Interviewer: The target is a VOC domain-containing protein: MLAALDHVQLAAPPGTEDALRAFYTGALGMTEIPKPPVLAARGGCWFRAGSVQLHVGVERDFRPAKKAHPGLRVTGIDALAARLTAHGAPVTWDDDLPGHRRFYSEDPAGNRLEFLQPH

The starting antibody Fv, numbered sequentially along each chain, is: VH: QVQLVQSGAEVKKPGASVKVSCKAFGYNFIFYAIHWVRQAPGQGLEWVGWIQPKSGETRYAQKFQGRVTMTRDTSISTAYMELSRLRSDDTAVYYCARLYVYMTAGGLSWGQGTMVTVSS VL: DIQMTQSPSSVSASVGDRVTIACQASQYINVFLNWYQQRPGKAPQLLIYAADNLQSGVPSRFSGSGSGTDFTLTINSLQPEDFATYYCQQMDSAPITFGGGTKLEIK

In silico complex, binder last:
């Protein structure tokens, strides 16, 4: 029986970890969590906000997906959009999902991210 | 180390345009937005906008919308800001900067500034 | 737009003094507040990021505190090189805005 979503695995090219930390901890307000020692040598970084976990692994030939992305439920969506904009992240609003306000953004590696808030 | 090096000072007449360059060293240029900030003589700091080098996407302060164009050339790690229809109150030092700092490590850098003087 | 109100606009102080500079945001900005030092003719240099984090290479006599709307930069035991202008800057929402500056002068 599926119980919950434990985490989402994203990928990024080698050497993006500082930019990813600036984005996920600095702009999104997530907390970096430690990787197990055996995995830490692979690079990458793991982040948490409440029950949300995002794991970004290193992939040397990484190309971001154009469609595949996590959808992240948020509070204060207008404040978040303004903060991401201040930090140089793209913000693209749409009205296509009934009952929600949402926008898309990208992390520094180009991973597409959806942020949404129910009405 | 992270370094942003800007083009030299410019003297322009009202109505002209100016294009300032900002070359990045010591980091991967495409992963960080380049912000432009200006400072009129004896005055405070004013944000002009940013460019995201990977996509070329820009955001401009409303005051500059329609007069500023930010571009980049990723092959030479260089960002540009062009301001058109110059007037005397555009006289300022123009800085490029990485304004992002994340909570666990620094990595912010400002260019040395480019003085733009607009006078008849 | 978020207005950043910085006070005082100038301070006269002596080497060895303790100086406190205040910065107030017109709306909640959490901890998305930076402090810069600017010497005449030079670009601003980061001192404090995210309200209270000391930038690498900045002397420990500088410290920041605050969250929400009220923020403080403190300089303990002023040195001759600390006489400069100081700016706060919010990075919570675009447009990015700066305080009006505090000029710290030798008494």
């Amino acid at each position: 029986m599926l119980a919950a979503l434990d985490h989402v695995q994203l990928a990024a090219p080698p050497g993006t970890e500082d930019a990813l930390r600036a984005f996920y901890t600095g702009a999104l307000g997530m907390t970096e969590i430690p990787k197990p020692p055996v995995l830490a040598a692979r690079g990458g970084c793991w982040f948490r906000a409440g029950s949300v976990q995002l794991h970004v692994g290193v992939e040397r030939d990484f190309r971001p997906a154009k469609k595949a992305h996590p959808g992240l439920r948020v509070t204060g969506i207008d404040a978040l959009a303004a903060r991401l904009t201040a930090h140089g992240a793209p913000v693209t609003w749409d009205d296509d999902l009934p009952g929600h306000r949402r926008f898309y953004s990208e992390d520094p590696a180009g991973n597409r991210l959806e942020f949404l808030q129910p009405h | 180390q992270v370094q942003l090096v800007q083009s030299g000072a410019e003297v322009k007449k009202p109505g002209a345009s100016v294009k300032v360059s900002c070359k990045a060293f010591g980091y991967n240029f495409i992963f960080y937005a380049i912000h432009w900030v200006r400072q009129a003589p004896g005055q405070g700091l004013e944000w002009v906008g940013w460019i995201q080098p990977k996509s070329g996407e820009t955001r401009y302060a409303q005051k500059f919308q329609g007069r500023v164009t930010m571009t980049r050339d990723t092959s030479i790690s260089t960002a540009y800001m062009e301001l058109s229809r110059l007037r005397s109150d555009d006289t300022a030092v123009y800085y490029c900067a990485r304004l992002y700092v994340y909570m666990t490590a620094g990595g912010l850098s400002w260019g040395q500034g480019t003085m733009v003087t607009v006078s008849s | 737009d978020i207005q950043m109100t910085q006070s005082p606009s100038s301070v006269s102080a002596s080497v060895g003094d303790r100086v406190t500079i205040a910065c107030q945001a017109s709306q909640y900005i959490n901890v998305f507040l930076n402090w810069y030092q600017q010497r005449p003719g030079k670009a601003p240099q980061l001192l404090i990021y995210a309200a209270d984090n000391l930038q690498s290479g900045v002397p420990s006599r500088f410290s920041g505190s605050g969250s929400g709307t009220d923020f403080t930069l403190t300089i303990n035991s002023l040195q001759p090189e600390d006489f400069a202008t100081y700016y706060c800057q919010q990075m919570d929402s675009a447009p990015i805005t700066f305080g009006g500056g505090t000029k710290l002068e030798i008494k």

Designer: All structures and binding effects here are predictions, not measurements, and may be mistaken.

Interviewer: The first step pairs heavy Leu99→Phe with heavy Tyr100→Ala. What happens?

Designer: Both sit in CDR-H3, where Leu99 makes no lasting target contact and Tyr100 only grazes target His87. Computed binding is about unchanged, so the start remains the parent, the design we build on. Neither new residue engages the target, and light Ala94 loses its backbone hydrogen bond to target Ala82.

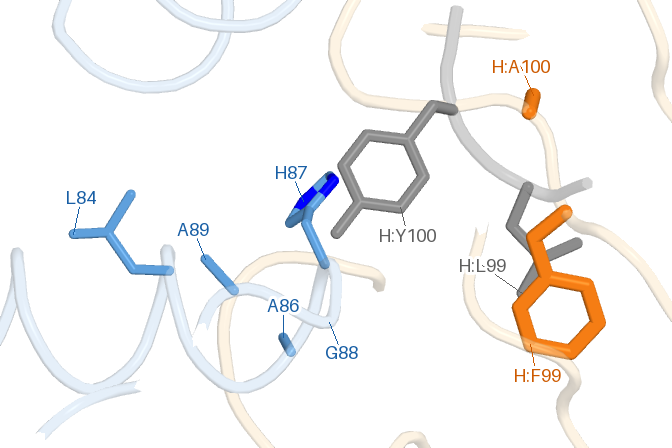
Heavy Leu99→Phe and Tyr100→Ala with target Leu84 and Ala86 to Ala89, old side chains in gray, new in orange and target residues in blue. In every panel, a dashed line is a polar contact in that particular model; the description keeps to bonds found in a majority of the models.

Interviewer: And heavy Tyr32→Phe?

Designer: This CDR-H1 tyrosine rests against target Ala19. The variant ranks lower and cannot be placed reliably on the target. Only the hydroxyl is removed, which suggests that this polar tip matters.

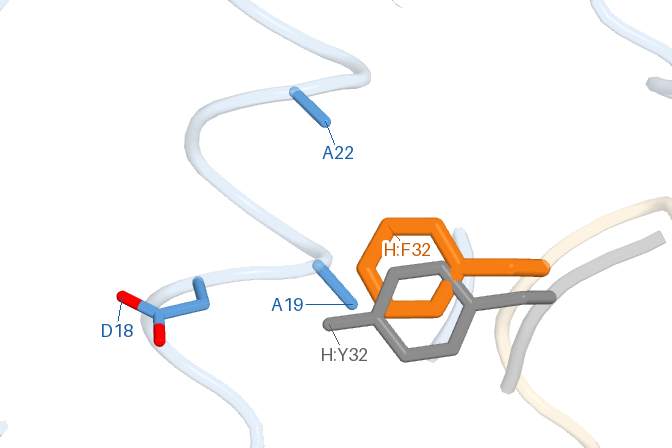
Heavy Tyr32→Phe with target Asp18, Ala19 and Ala22.

Interviewer: What about heavy Phe31→Met with light Ala94→Val?

Designer: Phe31 in CDR-H1 lies against target Thr16. Ala94 in CDR-L3 touches target Thr85 and shares a backbone hydrogen bond with target Ala82. The pair is predicted to bind more weakly, with no dependable pose. Losing a ring or crowding that bond with a branched side chain could be responsible.

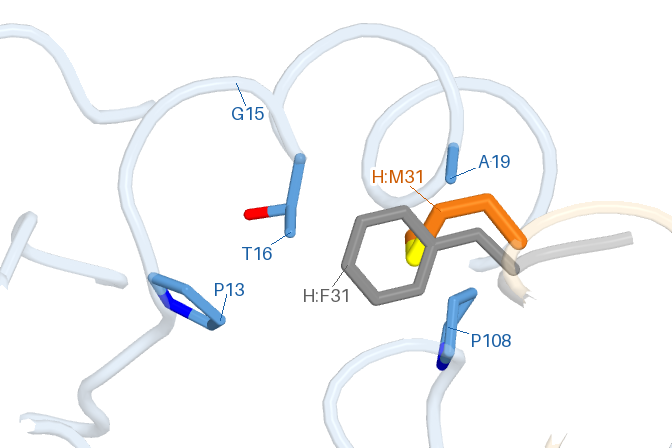
Heavy Phe31→Met, overlaid on the parent's pose, with target residues including Pro13, Thr16 and Ala19.

Interviewer: How does heavy Gln52→Ser fare?

Designer: Gln52, in CDR-H2, just brushes target Gly88. Computed binding goes down. The pose is uncertain, but serine may be too short to reach that target loop.

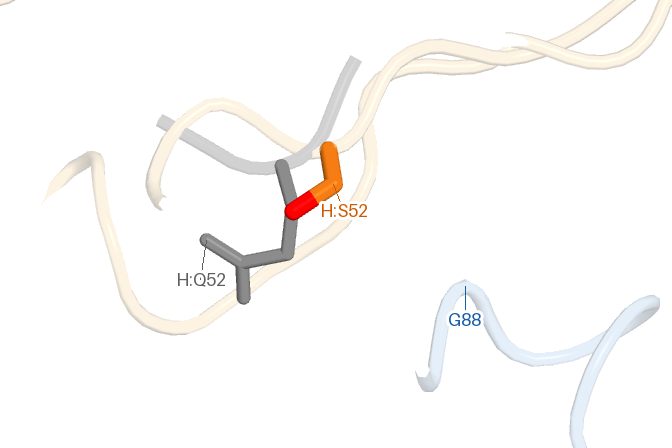
Heavy Gln52→Ser with target Gly88.

Interviewer: Next come heavy Phe31→Tyr and heavy Ala105→Asp.

Designer: Phe31 contacts target Thr16, while Ala105 in CDR-H3 has no stable target partner. This variant ranks much higher and becomes the parent.

Tyr31 keeps the Thr16 contact, and Asp105 lands near target Asp18, normally an unfavorable pairing of like charges. Elsewhere, heavy Gln52 gains a hydrogen bond to the target's Gly88 backbone, and target Asp18 gains packing from heavy Met103 and a backbone hydrogen bond from heavy Thr104. Light Phe32 and Ser93 lose contact with target His87 and Ala82, respectively. A resettled CDR-H3 may explain the gain, but neither substitution can be credited alone.

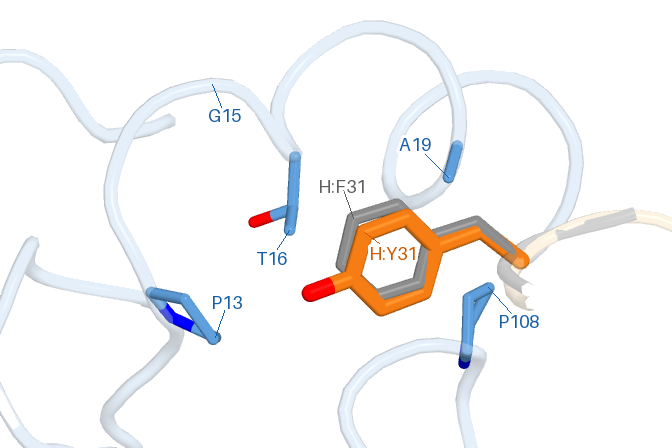
Heavy Phe31→Tyr with target residues including Pro13, Thr16 and Ala19.

Interviewer: What do heavy Thr104→Pro and heavy Gly106→Asp do together?

Designer: Thr104 lies against target Asp18 and hydrogen-bonds to it through both backbone and side chain. Gly106 has no persistent contact. Computed binding drops sharply.

Neither new residue holds on to the target. Heavy Met103 leaves target Asp18, and light Met91 loses its backbone hydrogen bond to target His87, although heavy Tyr31 and light Ser93 pick up target Pro108 and Ala82, respectively. The loop may be changing shape, and this step alone cannot say which substitution is responsible.

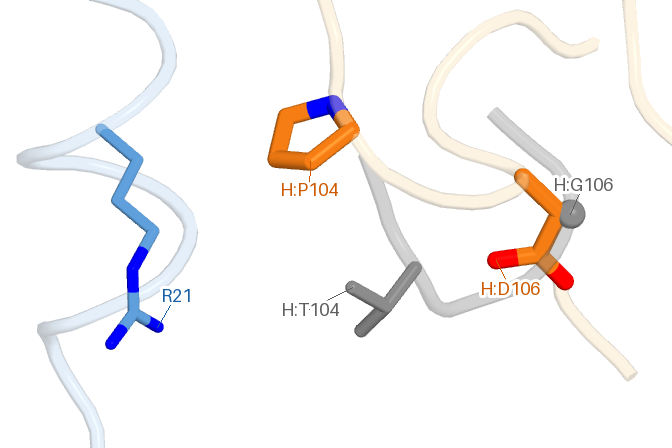
Heavy Thr104→Pro and Gly106→Asp with target Arg21, the parent overlaid on the new pose.

Interviewer: And heavy Tyr102→Glu with light Asn30→Phe?

Designer: Tyr102 in CDR-H3 covers Thr25 and Gly26 on a target helix, while Asn30 in CDR-L1 makes no regular contact. The variant is predicted to bind much more weakly, and its placement is unreliable. Trading a broad ring for a charge is a plausible cause, though the light substitution may contribute.

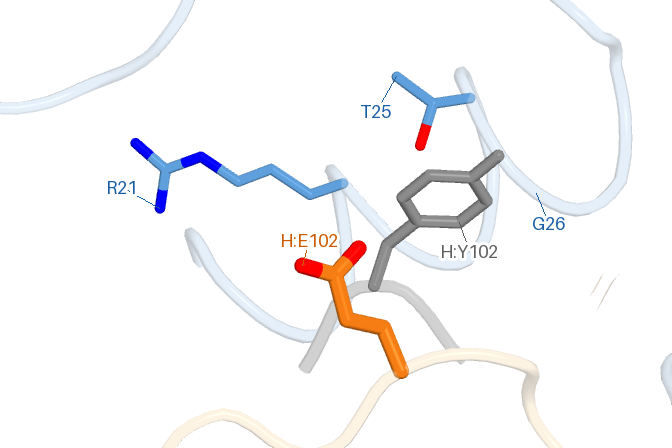
Heavy Tyr102→Glu with target Arg21, Thr25 and Gly26.

Interviewer: What follows from heavy Ala33→Asn?

Designer: This CDR-H1 alanine lightly touches target Gly88. Asparagine ranks far lower. There is no trustworthy pose to inspect, but a larger, polar side chain may not fit there.

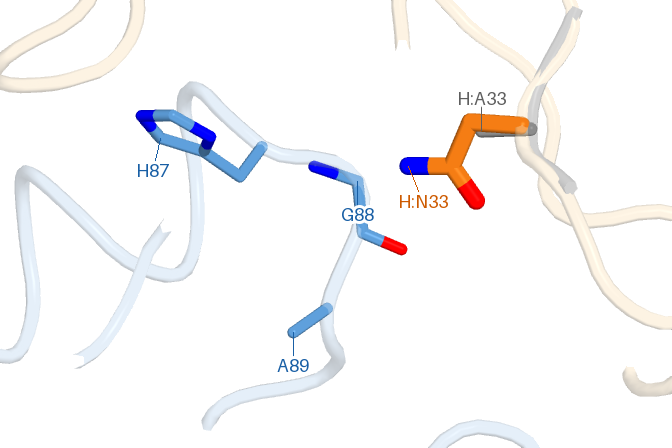
Heavy Ala33→Asn, overlaid on the parent's pose, with target His87, Gly88 and Ala89.

Interviewer: How about light Phe32→Tyr?

Designer: That CDR-L1 ring leans on target Arg83. Computed binding goes up, and the substitution joins the parent. Tyrosine keeps Arg83 and adds target His87, so the hydroxyl probably extends the ring's reach along this polar part of the helix.

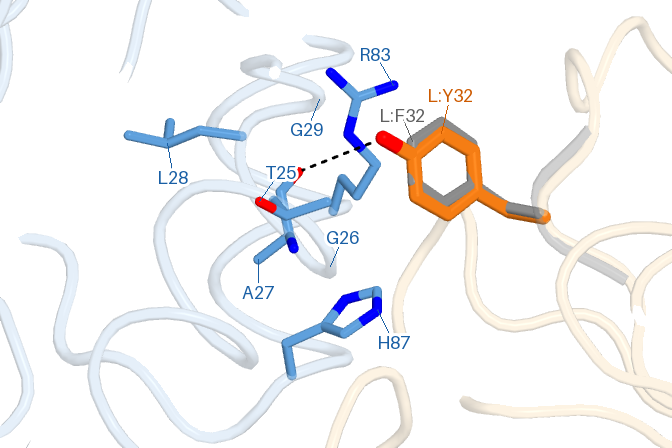
Light Phe32→Tyr with target Thr25 to Gly29, Arg83 and His87.

Interviewer: And heavy Trp50→Asn?

Designer: Trp50 in CDR-H2 hydrogen-bonds to the target's Thr85 backbone and lies across its Gly88 and Ala89. The variant ranks much lower.

Asparagine preserves the bond but loses the packing, suggesting that the large ring surface is what counts. Heavy Tyr102 also trades target Thr25 for Ala22, and heavy Thr104 loses a hydrogen bond to target Asp18.

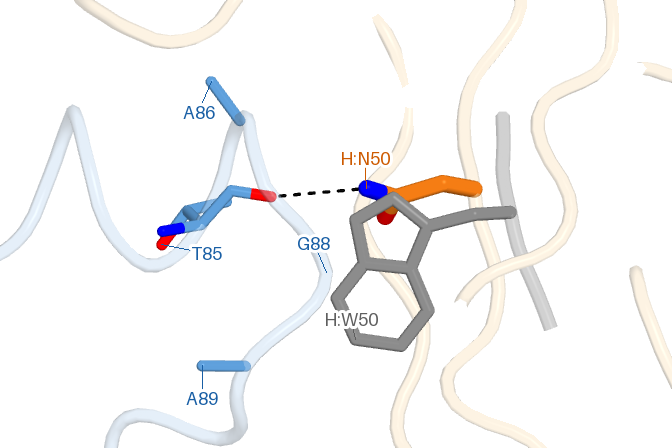
Heavy Trp50→Asn with target Thr85, Ala86, Gly88 and Ala89.

Interviewer: What does heavy Tyr100→Lys do?

Designer: In this parent, Tyr100 touches target Ala22 and hydrogen-bonds to the target's His87 backbone. The lysine variant is predicted to bind more weakly.

Lysine finds no lasting partner. Heavy Val101 and Thr104 take up target Ala22, but heavy Tyr102 loses target Thr25, and Thr104 loses a hydrogen bond to target Asp18. Tyrosine seems useful once it bridges the two helices. It was hardly engaged when alanine was tolerated here alongside heavy Phe99.

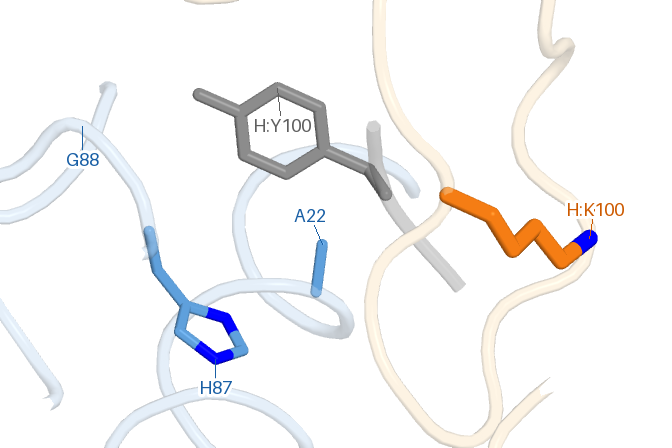
Heavy Tyr100→Lys with target Ala22, His87 and Gly88.

Interviewer: Then there is heavy Arg59→Glu.

Designer: Arg59 in CDR-H2 rests against target Thr85. Computed binding falls steeply, and no clear pose emerges. The shorter side chain may lose that packing, but the contacts do not show whether reversing the charge matters.

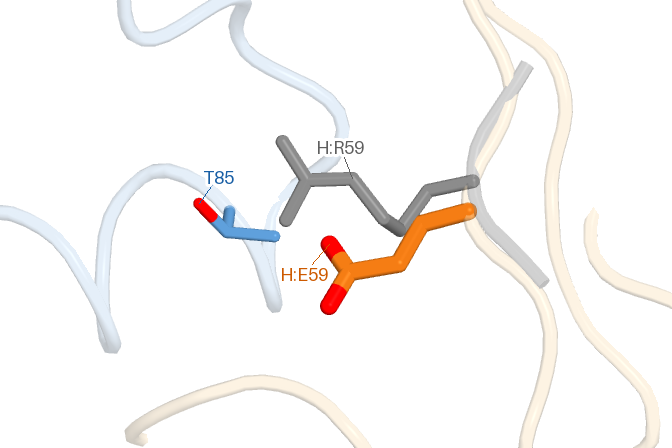
Heavy Arg59→Glu, overlaid on the parent's pose, with target Thr85.

Interviewer: What about heavy His35→Met?

Designer: His35 in CDR-H1 has only a glancing contact with target Ala86. The variant ranks far lower. Methionine makes no consistent contact, while heavy Leu99 gains one with target His87. That does not explain so large a drop; perhaps histidine supports the surrounding loops.

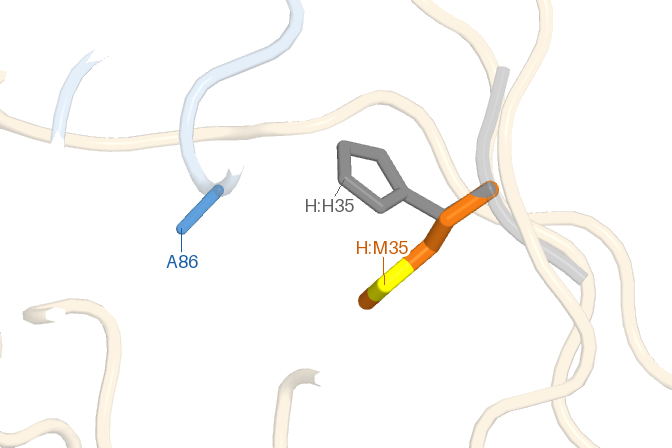
Heavy His35→Met with target Ala86.

Interviewer: And heavy Thr104→Pro by itself?

Designer: The parent's Thr104 still packs against and hydrogen-bonds to target Asp18. The proline variant is predicted to bind more tightly and is kept.

Proline gives up those hydrogen bonds but nestles against target Asp18, Arg21 and Ala22. Broader packing and a stiffer loop probably outweigh the loss. This casts suspicion on heavy Gly106→Asp, alone or combined with proline, in the earlier pair, although that parent also lacked light Tyr32.

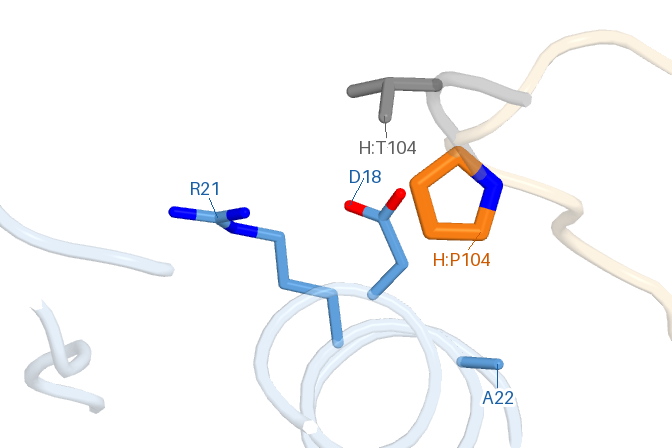
Heavy Thr104→Pro with target Asp18, Arg21 and Ala22.

Interviewer: Which design ranks highest overall?

Designer: The one carrying heavy Phe31→Tyr, Thr104→Pro and Ala105→Asp, plus light Phe32→Tyr. It ranks far higher than the start, and its interface is confidently predicted.

Its sequence is: VH: QVQLVQSGAEVKKPGASVKVSCKAFGYNFIYYAIHWVRQAPGQGLEWVGWIQPKSGETRYAQKFQGRVTMTRDTSISTAYMELSRLRSDDTAVYYCARLYVYMPDGGLSWGQGTMVTVSS VL: DIQMTQSPSSVSASVGDRVTIACQASQYINVYLNWYQQRPGKAPQLLIYAADNLQSGVPSRFSGSGSGTDFTLTINSLQPEDFATYYCQQMDSAPITFGGGTKLEIK

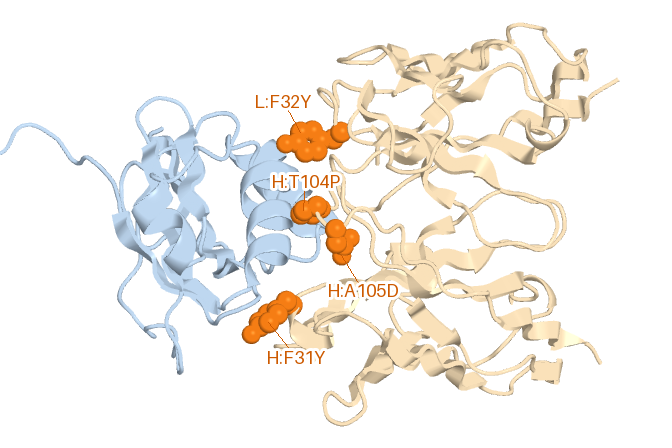
The final complex, with the target pale blue, the binder pale orange and side chains that differ from the start as orange spheres.

Interviewer: So what does this target want from a binder?

Designer: The predictions favor rings laid against two helices, supported by hydrogen bonds to the target's backbone. Along target Thr16 to Gly26, that means tyrosines at heavy 31, 32, 100 and 102, and proline at heavy 104. In the final model, heavy Tyr32 bonds to the backbone of target Ala19 and light Tyr32 to that of target Gly26, which may be why both outrank phenylalanine.

Along target Ala82 to Pro90, they favor a large aromatic at heavy Trp50, long polar side chains at heavy Gln52 and Arg59, and light Tyr32 against the helix. Light Met91 and Ile96 add nonpolar packing, light Asp92 and Ala94 supply backbone hydrogen bonds, and Asp92 forms a salt bridge with target Arg83.

They disfavor replacing engaged aromatics with charged or small polar residues, and putting glutamate at heavy 59. They also favor keeping heavy Ala33, His35 and probably Gly106: a residue with little target contact is not necessarily free to change.